The target, a 4-hydroxybenzoyl-CoA thioesterase/acyl-CoA thioester hydrolase: MSAFQLPVRVYIEDTDAGGIVYYVNYLKYMERARSEWLRAQGITQRELFEAGIQLVVHRLECRYAKPARLDDGLEVSAAILSHGRARLQFGQAVTRRGEPLCEARVDIACVDAARLRPVAWPPALAEVLARHPSAQPQA
The starting binder, a 73-residue minibinder: SVRDLSYRERFFLLARLALREAIRRLDVDPYKDWGLRVPIPFFFTPDGELEAVGKATIRGRTVTVYLSEEDLQ

Modelled complex:
């Protein structure tokens, strides 16, 4: 099974005056990729919103290696690294023709949108997570 | 007004400020410098405000940037 990837074209709105992507915009590309990963599993952000659920970033760590530039064709990956009762960790990368530009680990928590308090994964998402075991060491 | 912003809007504004301040304090040139690492934990206060603590590292130099929604004003 191939890893999930989302093609992204760098547009002028993403870049500074010198034509490279602002650091925060890599996070936006990755958020879009996580949303599309969910969609591929049959779960939309609208569905979560209507259920009163907000997926929030509890922690992220980015490593910025090389700049993406205006008009670049990028691939933005999303893969589950680990998950538990209250947390879901994605590993994500932004690449240009196989070259890593930005790599990240993103810890996601599930909260009630109104009170921002931890809640259980919605059943549809819990089923998806049950089918995606954490990365496991070789014996 | 910050009170009118969605979680997503507040998240990206805080992340942008944390990255910008880290880049400024570390004197990062995004055209020349490689390997900037930025772990950012995010917290909700009891009032429901979002806070961020960015810790950025490049070439053995580290800075910590503390931001709250007040910094978006």
């Amino acid at each position: 099974m191939s890893a999930f990837q989302l093609p992204v074209r760098v547009y002028i709105e993403d870049t500074d005056a010198g034509g490279i992507v602002y650091y925060v915009n890599y996070l936006k590309y990755m958020e879009r990729a996580r949303s599309e990963w969910l969609r591929a599993q049959g779960i939309t952000q609208r569905e979560l919103f209507e259920a009163g659920i907000q997926l929030v970033v509890h922690r992220l760590e980015c490593r910025y290696a090389k700049p993406a530039r205006l008009d670049d064709g990028l691939e933005v990956s999303a893969a589950i690294l680990s998950h538990g009762r209250a947390r879901l960790q994605f590993g994500q990368a932004v690449t240009r023709r196989g070259e890593p530009l930005c790599e990240a680990r993103v810890d996601i928590a599930c909260v009630d949108a109104a009170r921002l308090r931890p809640v259980a994964w919605p059943p549809a998402l819990a089923e998806v997570l049950a089918r995606h075991p954490s990365a496991q060491p070789q014996a | 007004s910050v009170r009118d912003l969605s979680y997503r809007e507040r998240f990206f504004l805080l992340a942008r400020l944390a990255l910008r301040e880290a880049i400024r304090r570390l004197d990062v040139d995004p055209y020349k410098d490689w390997g900037l690492r930025v772990p950012i934990p995010f917290f909700f206060t009891p009032d429901g405000e979002l806070e961020a603590v960015g810790k950025a590292t490049i070439r053995g130099r580290t800075v910590t940037v503390y931001l709250s929604e007040e910094d978006l004003q």

Where does the binder sit? It lies against a target helix (Tyr23, Val24, Leu27, Lys28, Glu31), the target strand from Gln54 to Tyr64, and nearby loops that include Asp16, Gly18, Ile20 and Leu116. The binder's first helix supplies Tyr7, Arg8, Phe11, Phe12, Arg16, Leu19 and Ile23. A loop supplies Pro30, Tyr31 and Trp34. The binder's first strand, from Gly35 to Phe44, pairs backbone to backbone with the target strand. Every structure and every outcome here comes from a prediction model, and no experiment has checked any of them. Each step below is compared with the running best, which at first is the starting binder.

Would P30W, in the binder's loop, tighten or loosen the predicted grip on the target? Loosen it, the model says. Pro30 rests on the target's Ile20 and Tyr23. Trp30 keeps both and adds Tyr64, yet elsewhere the binder's Leu19 loses Val24 and its Leu36 loses Tyr23. Perhaps the much larger side chain crowds its neighbors. The swap is dropped.

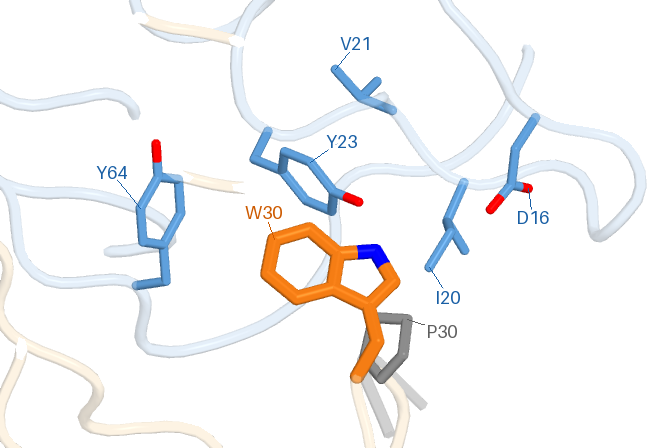
Close-up of P30W, with the old side chain in gray, the new one in orange and target residues including Ile20, Tyr23 and Tyr64 in blue. In every panel, a dashed line is a polar contact in that particular model; some don't hold up in repeat predictions, and the text doesn't count them.

Any predicted binding benefit from I40E, in the middle of the binder's strand? None. It's a severe liability. Ile40 packs on the target's Leu60 and pairs with it through the backbone. Glu40 loses the pairing and hardly meets Leu60 or its neighbors Arg59 and Glu61. A charged side chain is probably a poor match for greasy Leu60. The running best keeps Ile40.

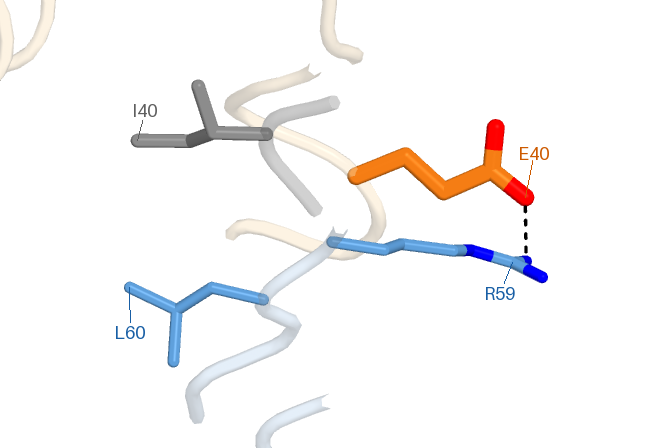
Close-up of I40E beside the target's Arg59 and Leu60.

Is the variant with R16D, on the helix, and I40M, on the strand, predicted to be a stronger binder than the running best? Yes, stronger. Asp16 stays against the target's Val24, as Arg16 did, and Met40 keeps both the packing and the backbone pairing with Leu60. The binder's Arg20 gains Tyr22, while Pro30 loses Tyr23. Met is greasy like Ile, which may be why position 40 accepts it, but the contacts don't account for the gain, and the pair can't be untangled here. Both swaps carry forward.

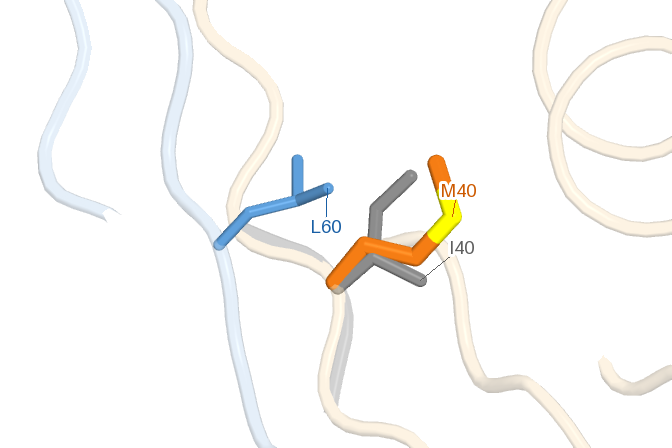
Close-up of I40M beside the target's Leu60.

Is the variant with F11L, on the helix, and Y31F, in the loop, predicted to be worse at binding the target than the running best? Yes, it is worse. Leu11 keeps the target's Val57 but loses Leu60. Phe31 stays on Ile20 and reaches Arg69, but gives up Tyr31's hydrogen bonds to Asp16 and to the backbone of Gly18. Phe lacks the hydroxyl that Tyr offers, a likely part of the cost, though the swaps' shares are unknown. Neither is kept.

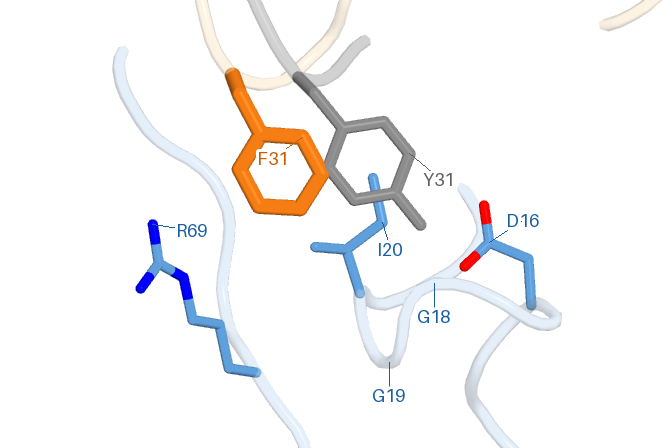
Close-up of Y31F among target residues including Asp16, Gly18, Ile20 and Arg69.

Would G35F and F42S, both on the binder's strand, tighten or loosen the predicted grip? Loosen it, by a wide margin. Gly35 pairs with the target's Tyr64 through the backbone, and Phe42 pairs with His58 while packing on Val57, His58 and Leu60. Neither replacement holds any steady contact, and the whole binder shifts in the model. Ser is small and polar, so it probably can't fill in for Phe, but the damage can't be divided between the two. Both are set aside.

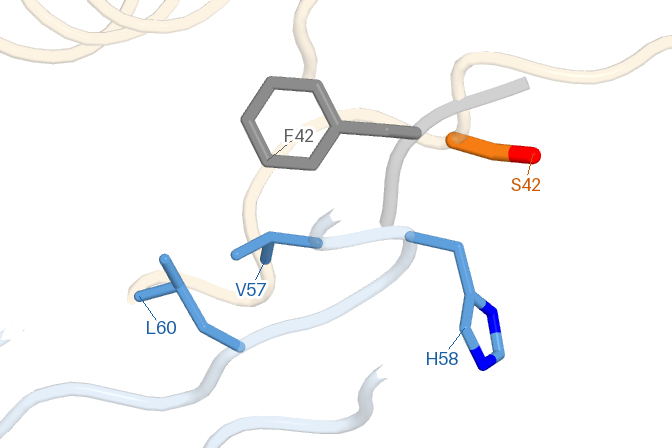
Close-up of F42S beside the target's Val57, His58 and Leu60.

Any predicted binding benefit from F12Y, on the helix, together with L36T, on the strand? None. The pair is a large liability. Tyr12 looks good by itself: it keeps Phe12's packing on the target's Leu27, Lys28 and Glu31, and adds Val24 and a hydrogen bond to Glu31. Thr36, though, loses Leu36's packing on Tyr23 and its backbone pairing with Tyr64. The smaller, more polar Thr is the likelier culprit, but nothing here isolates it. The running best is unchanged.

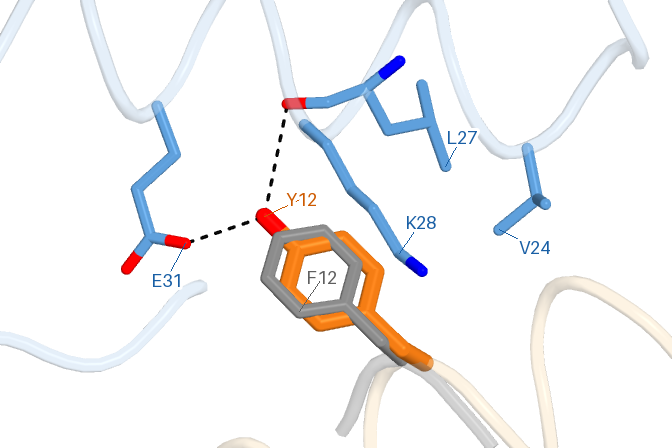
Close-up of F12Y beside the target's Val24, Leu27, Lys28 and Glu31.

Is the D16N variant, changed on the helix, predicted to be a stronger binder than the running best? No, weaker. Asn16 touches the target's Val24 just as Asp16 does, and the only listed loss is the binder's Arg20 coming away from Tyr22. Asn is close to Asp in size but carries no charge, so the negative charge itself may matter here. Asp16 stays.

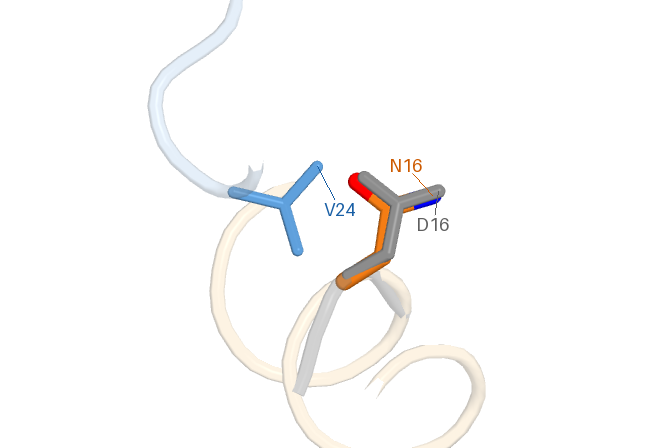
Close-up of D16N beside the target's Val24.

Is the F42Y variant, changed on the strand, predicted to be worse at binding the target than the running best? Yes, it is worse. Tyr42 still pairs with the target's His58 through the backbone, but Phe42's packing on Val57, His58 and Leu60 is gone, and the binder's Met40 also loses Leu60. One added hydroxyl may be too polar for this greasy spot. Phe42 remains.

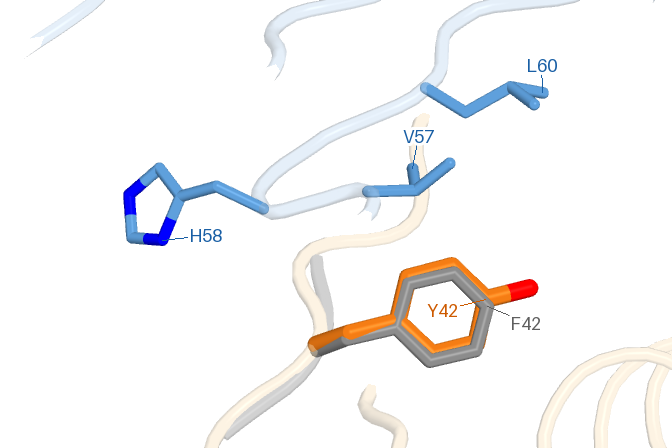
Close-up of F42Y beside the target's Val57, His58 and Leu60.

Would D16N, on the helix, with F44M, near the strand's end, tighten or loosen the predicted grip? Loosen it. D16N is already predicted to cost binding by itself, and again Arg20 loses the target's Tyr22. Met44 holds on to Leu116 but loses Val56, and Phe42 loses its packing on His58. Met has no aromatic ring to replace Phe's, though how much F44M adds to the loss is unclear. Neither swap is adopted.

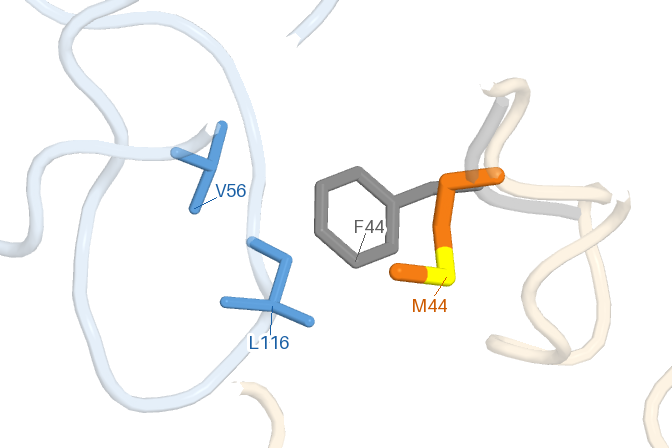
Close-up of F44M beside the target's Val56 and Leu116.

Any predicted binding benefit from R20N and I23Y, both on the helix? None. Together they're a heavy liability. Asn20 has no steady contact, where Arg20 packs on the target's Tyr22. The binder's new Tyr23 still rests on the target's own Tyr23, as Ile23 did. Asn is shorter than Arg and may not reach, but so small a change in contacts doesn't explain so large a drop. Arg20 and Ile23 stay.

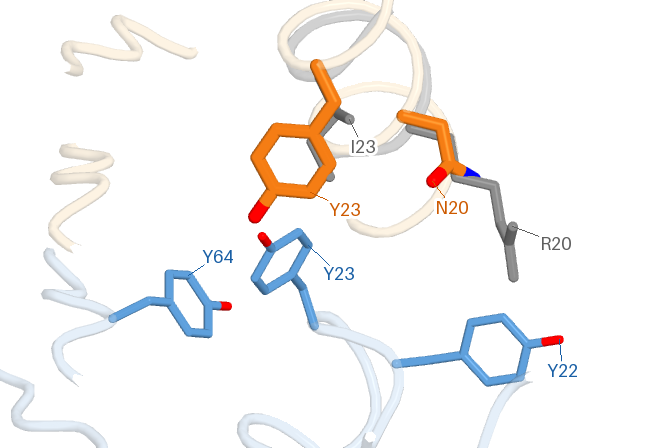
Close-up of R20N and I23Y beside the target's Tyr22, Tyr23 and Tyr64.

Is the Y7R variant, changed near the start of the helix, predicted to be a stronger binder than the running best? No, far weaker. Tyr7 packs on the target's Gln54 and Val56 and hydrogen-bonds to the backbone of Val57. Arg7 loses all of that and lies on Leu116 instead, while the binder's Phe11 loses Leu60. A charged, flexible chain seems a poor substitute for an aromatic ring with a hydroxyl. Tyr7 stays.

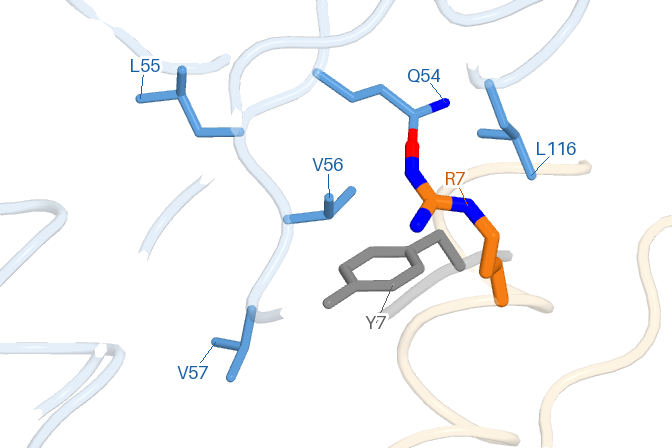
Close-up of Y7R among target residues including Gln54, Val56, Val57 and Leu116.

Is the variant with I23L, on the helix, and F42L, on the strand, predicted to be worse at binding the target than the running best? Yes, it is much worse. Leu23 keeps the target's Tyr23. Leu42 keeps the backbone pairing with His58 and the packing on Leu60, but loses the packing on Val57 and His58. Leu is greasy but smaller than Phe, so it may leave this patch underfilled, if F42L is indeed the costly half. Both are dropped.

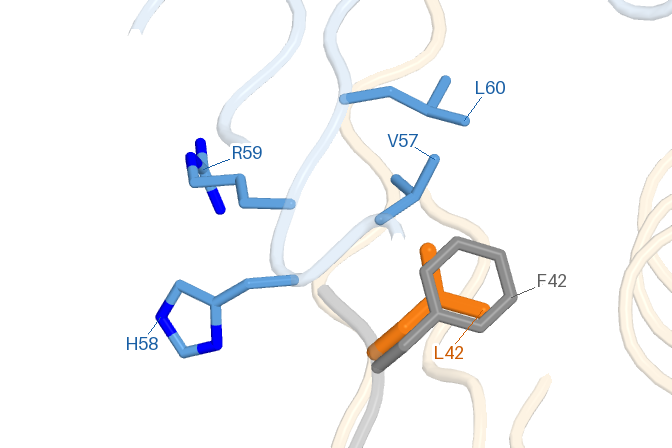
Close-up of F42L beside the target's Val57, His58, Arg59 and Leu60.

Would F11T, on the helix, with L36F, on the strand, tighten or loosen the predicted grip? Loosen it, severely. Phe36 keeps everything Leu36 has: packing on the target's Tyr23 and Tyr64, and backbone pairing with Tyr64. Thr11 keeps nothing steady, where Phe11 covers Val57 and Leu60. Contacts to Val24, Ile20 and Val56 from elsewhere in the binder go too. Small, polar Thr looks the likelier cause, though the pair isn't separated. The running best stands.

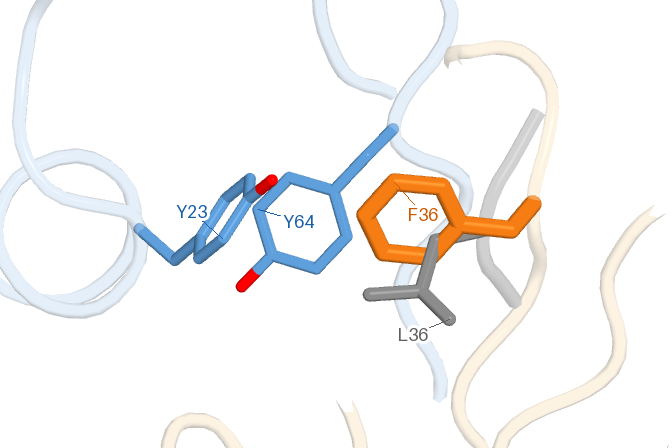
Close-up of L36F beside the target's Tyr23 and Tyr64.

Any predicted binding benefit from P39V, on the binder's strand? Yes, a predicted benefit. Val39 packs on the target's Glu61 just as Pro39 does, and the neighboring Val38 even loses Tyr64, so the contacts don't show where the gain comes from. One possibility is that Val suits a strand better than Pro, which has no backbone N-H to offer. The swap carries forward, joining Asp16 and Met40.

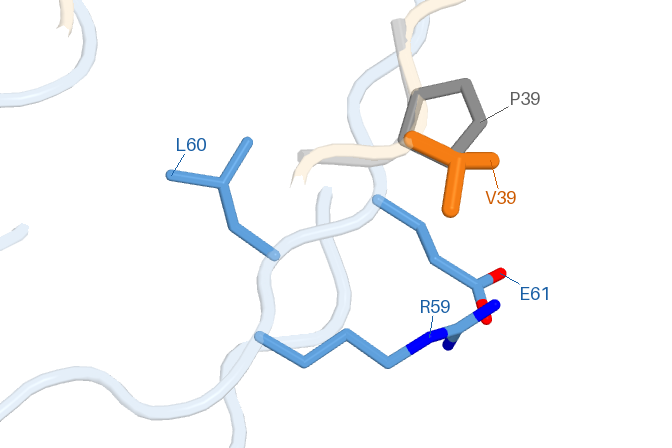
Close-up of P39V beside the target's Arg59, Leu60 and Glu61.

Is the variant with R20K, on the helix, and V38I, on the strand, predicted to be a stronger binder than the running best? No, about equivalent. Lys20 loses Arg20's contact with the target's Tyr22, while Ile38 keeps Val38's backbone pairing with Cys62. Both swaps preserve character, a positive charge for one and a greasy side chain for the other, which may be why little changes. The running best stays as it is.

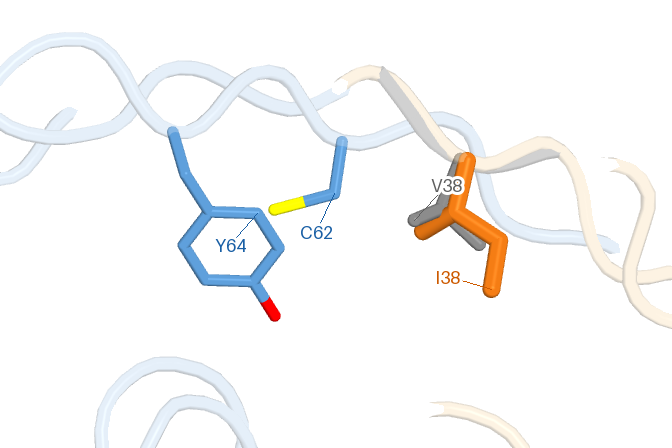
Close-up of V38I beside the target's Cys62 and Tyr64.

Is the variant with F11I, on the helix, and Y31M, in the loop, predicted to be worse at binding the target than the running best? Yes, it is worse. Ile11 only grazes the target's Val57 and misses Leu60. Met31 keeps Ile20 but loses Asp16 and Gly18, including Tyr31's hydrogen bonds to both. Met has no hydroxyl to make them, a probable part of the loss, although F11I may share the blame. Phe11 and Tyr31 remain.

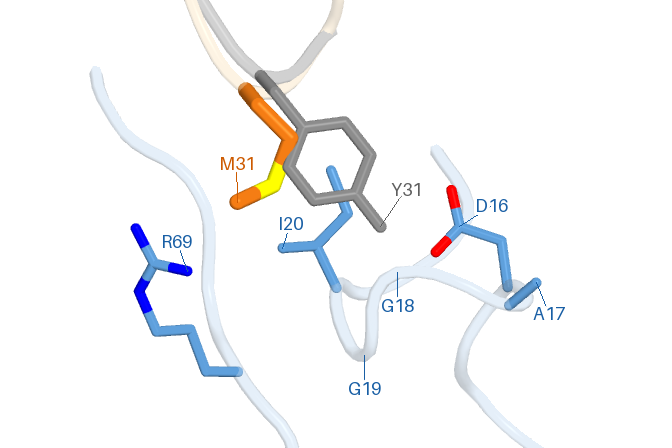
Close-up of Y31M among target residues including Asp16, Gly18, Ile20 and Arg69.

Would L36P and V39L, both on the strand, tighten or loosen the predicted grip? Loosen it. Pro36 keeps the backbone pairing and packing with the target's Tyr64 but loses Tyr23. Leu39 keeps Glu61 and adds Arg59, and Val38 regains Tyr64. Pro's compact ring may reach less far than Leu's side chain, but the two swaps are not tested apart. Leu36 and Val39 are retained.

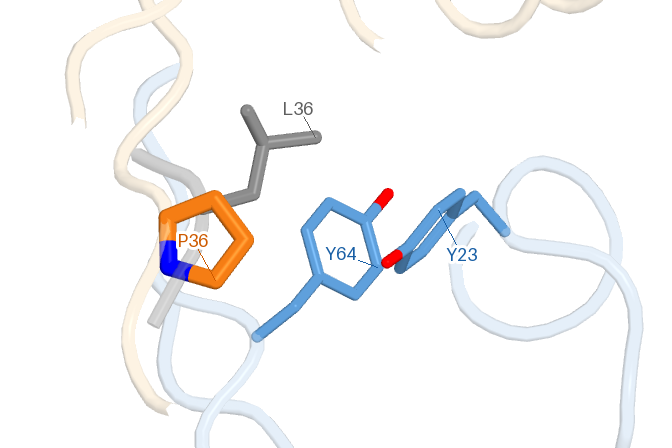
Close-up of L36P beside the target's Tyr23 and Tyr64.

Any predicted binding benefit from F44H, near the end of the strand? No clear benefit, no clear harm. His44 packs on the target's Val56 and Leu116, exactly as Phe44 does. His also has an aromatic ring, which may be enough here. With nothing gained, Phe44 stays.

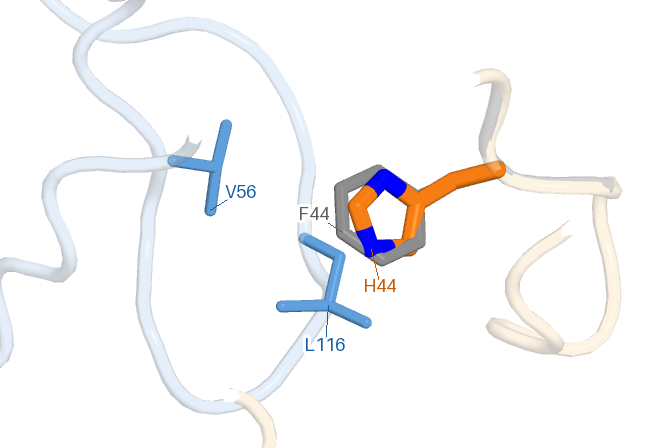
Close-up of F44H beside the target's Val56 and Leu116.

Is the variant with L36E and P41K, both on the strand, predicted to be a stronger binder than the running best? No, weaker. Glu36 keeps the backbone pairing with the target's Tyr64 and gains a hydrogen bond to Tyr23, but its side chain no longer packs on Tyr64. Lys41 lies against Arg59, and two positive charges so close should repel. That may contribute, though the swaps' effects can't be separated. Neither is kept.

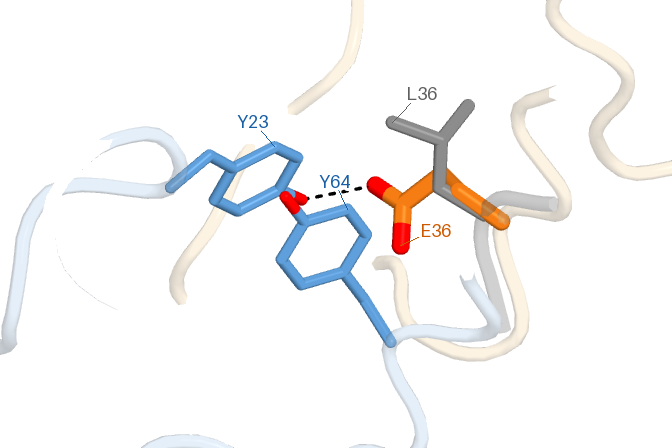
Close-up of L36E beside the target's Tyr23 and Tyr64.

Which design is the overall best? It is the starting binder with R16D, I40M and P39V, predicted to bind far better than the start.

The final design: SVRDLSYRERFFLLADLALREAIRRLDVDPYKDWGLRVVMPFFFTPDGELEAVGKATIRGRTVTVYLSEEDLQ

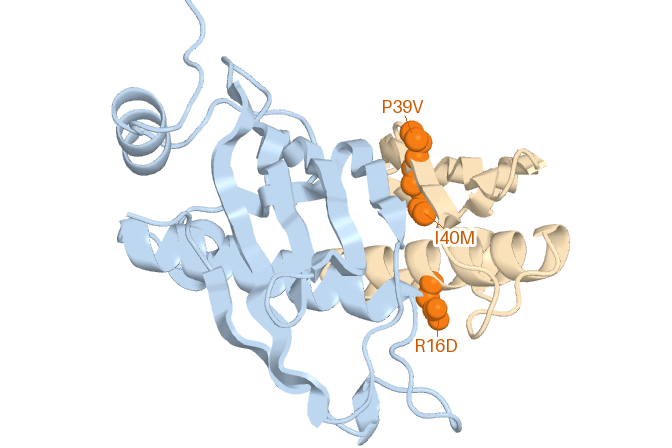
The whole final complex, with the target in pale blue, the binder in pale orange, and the side chains that differ from the start as orange spheres.

What, then, does this target want from a binder? The predictions favor a greasy, largely aromatic helix face joined to a strand that pairs with the target's own. Tyr7 should stay, since its ring and hydroxyl both find partners and Arg fails badly there. Phe11 covers Val57 and Leu60, and every smaller replacement sits in a weaker design, though always beside another swap. Position 16 favors Asp over Asn, which hints at a role for negative charge.

In the loop, Tyr31 is worth keeping for its hydrogen bonds to Asp16 and Gly18, again with the doubt that its replacements never come alone. Pro30 is better left compact than swapped for Trp.

On the strand, position 40 needs a greasy side chain over Leu60 and does not tolerate Glu. Position 42 wants Phe: Tyr costs binding by itself, and Leu and Ser appear only in much weaker pairs. Position 36 seems best as Leu, though each alternative is tested alongside another swap. Position 39 favors Val over Pro, and position 44 accepts Phe or His. What to avoid is charge facing Leu60, polar groups in the patch around Val57 and Leu60, and, more tentatively, extra positive charge near Arg59.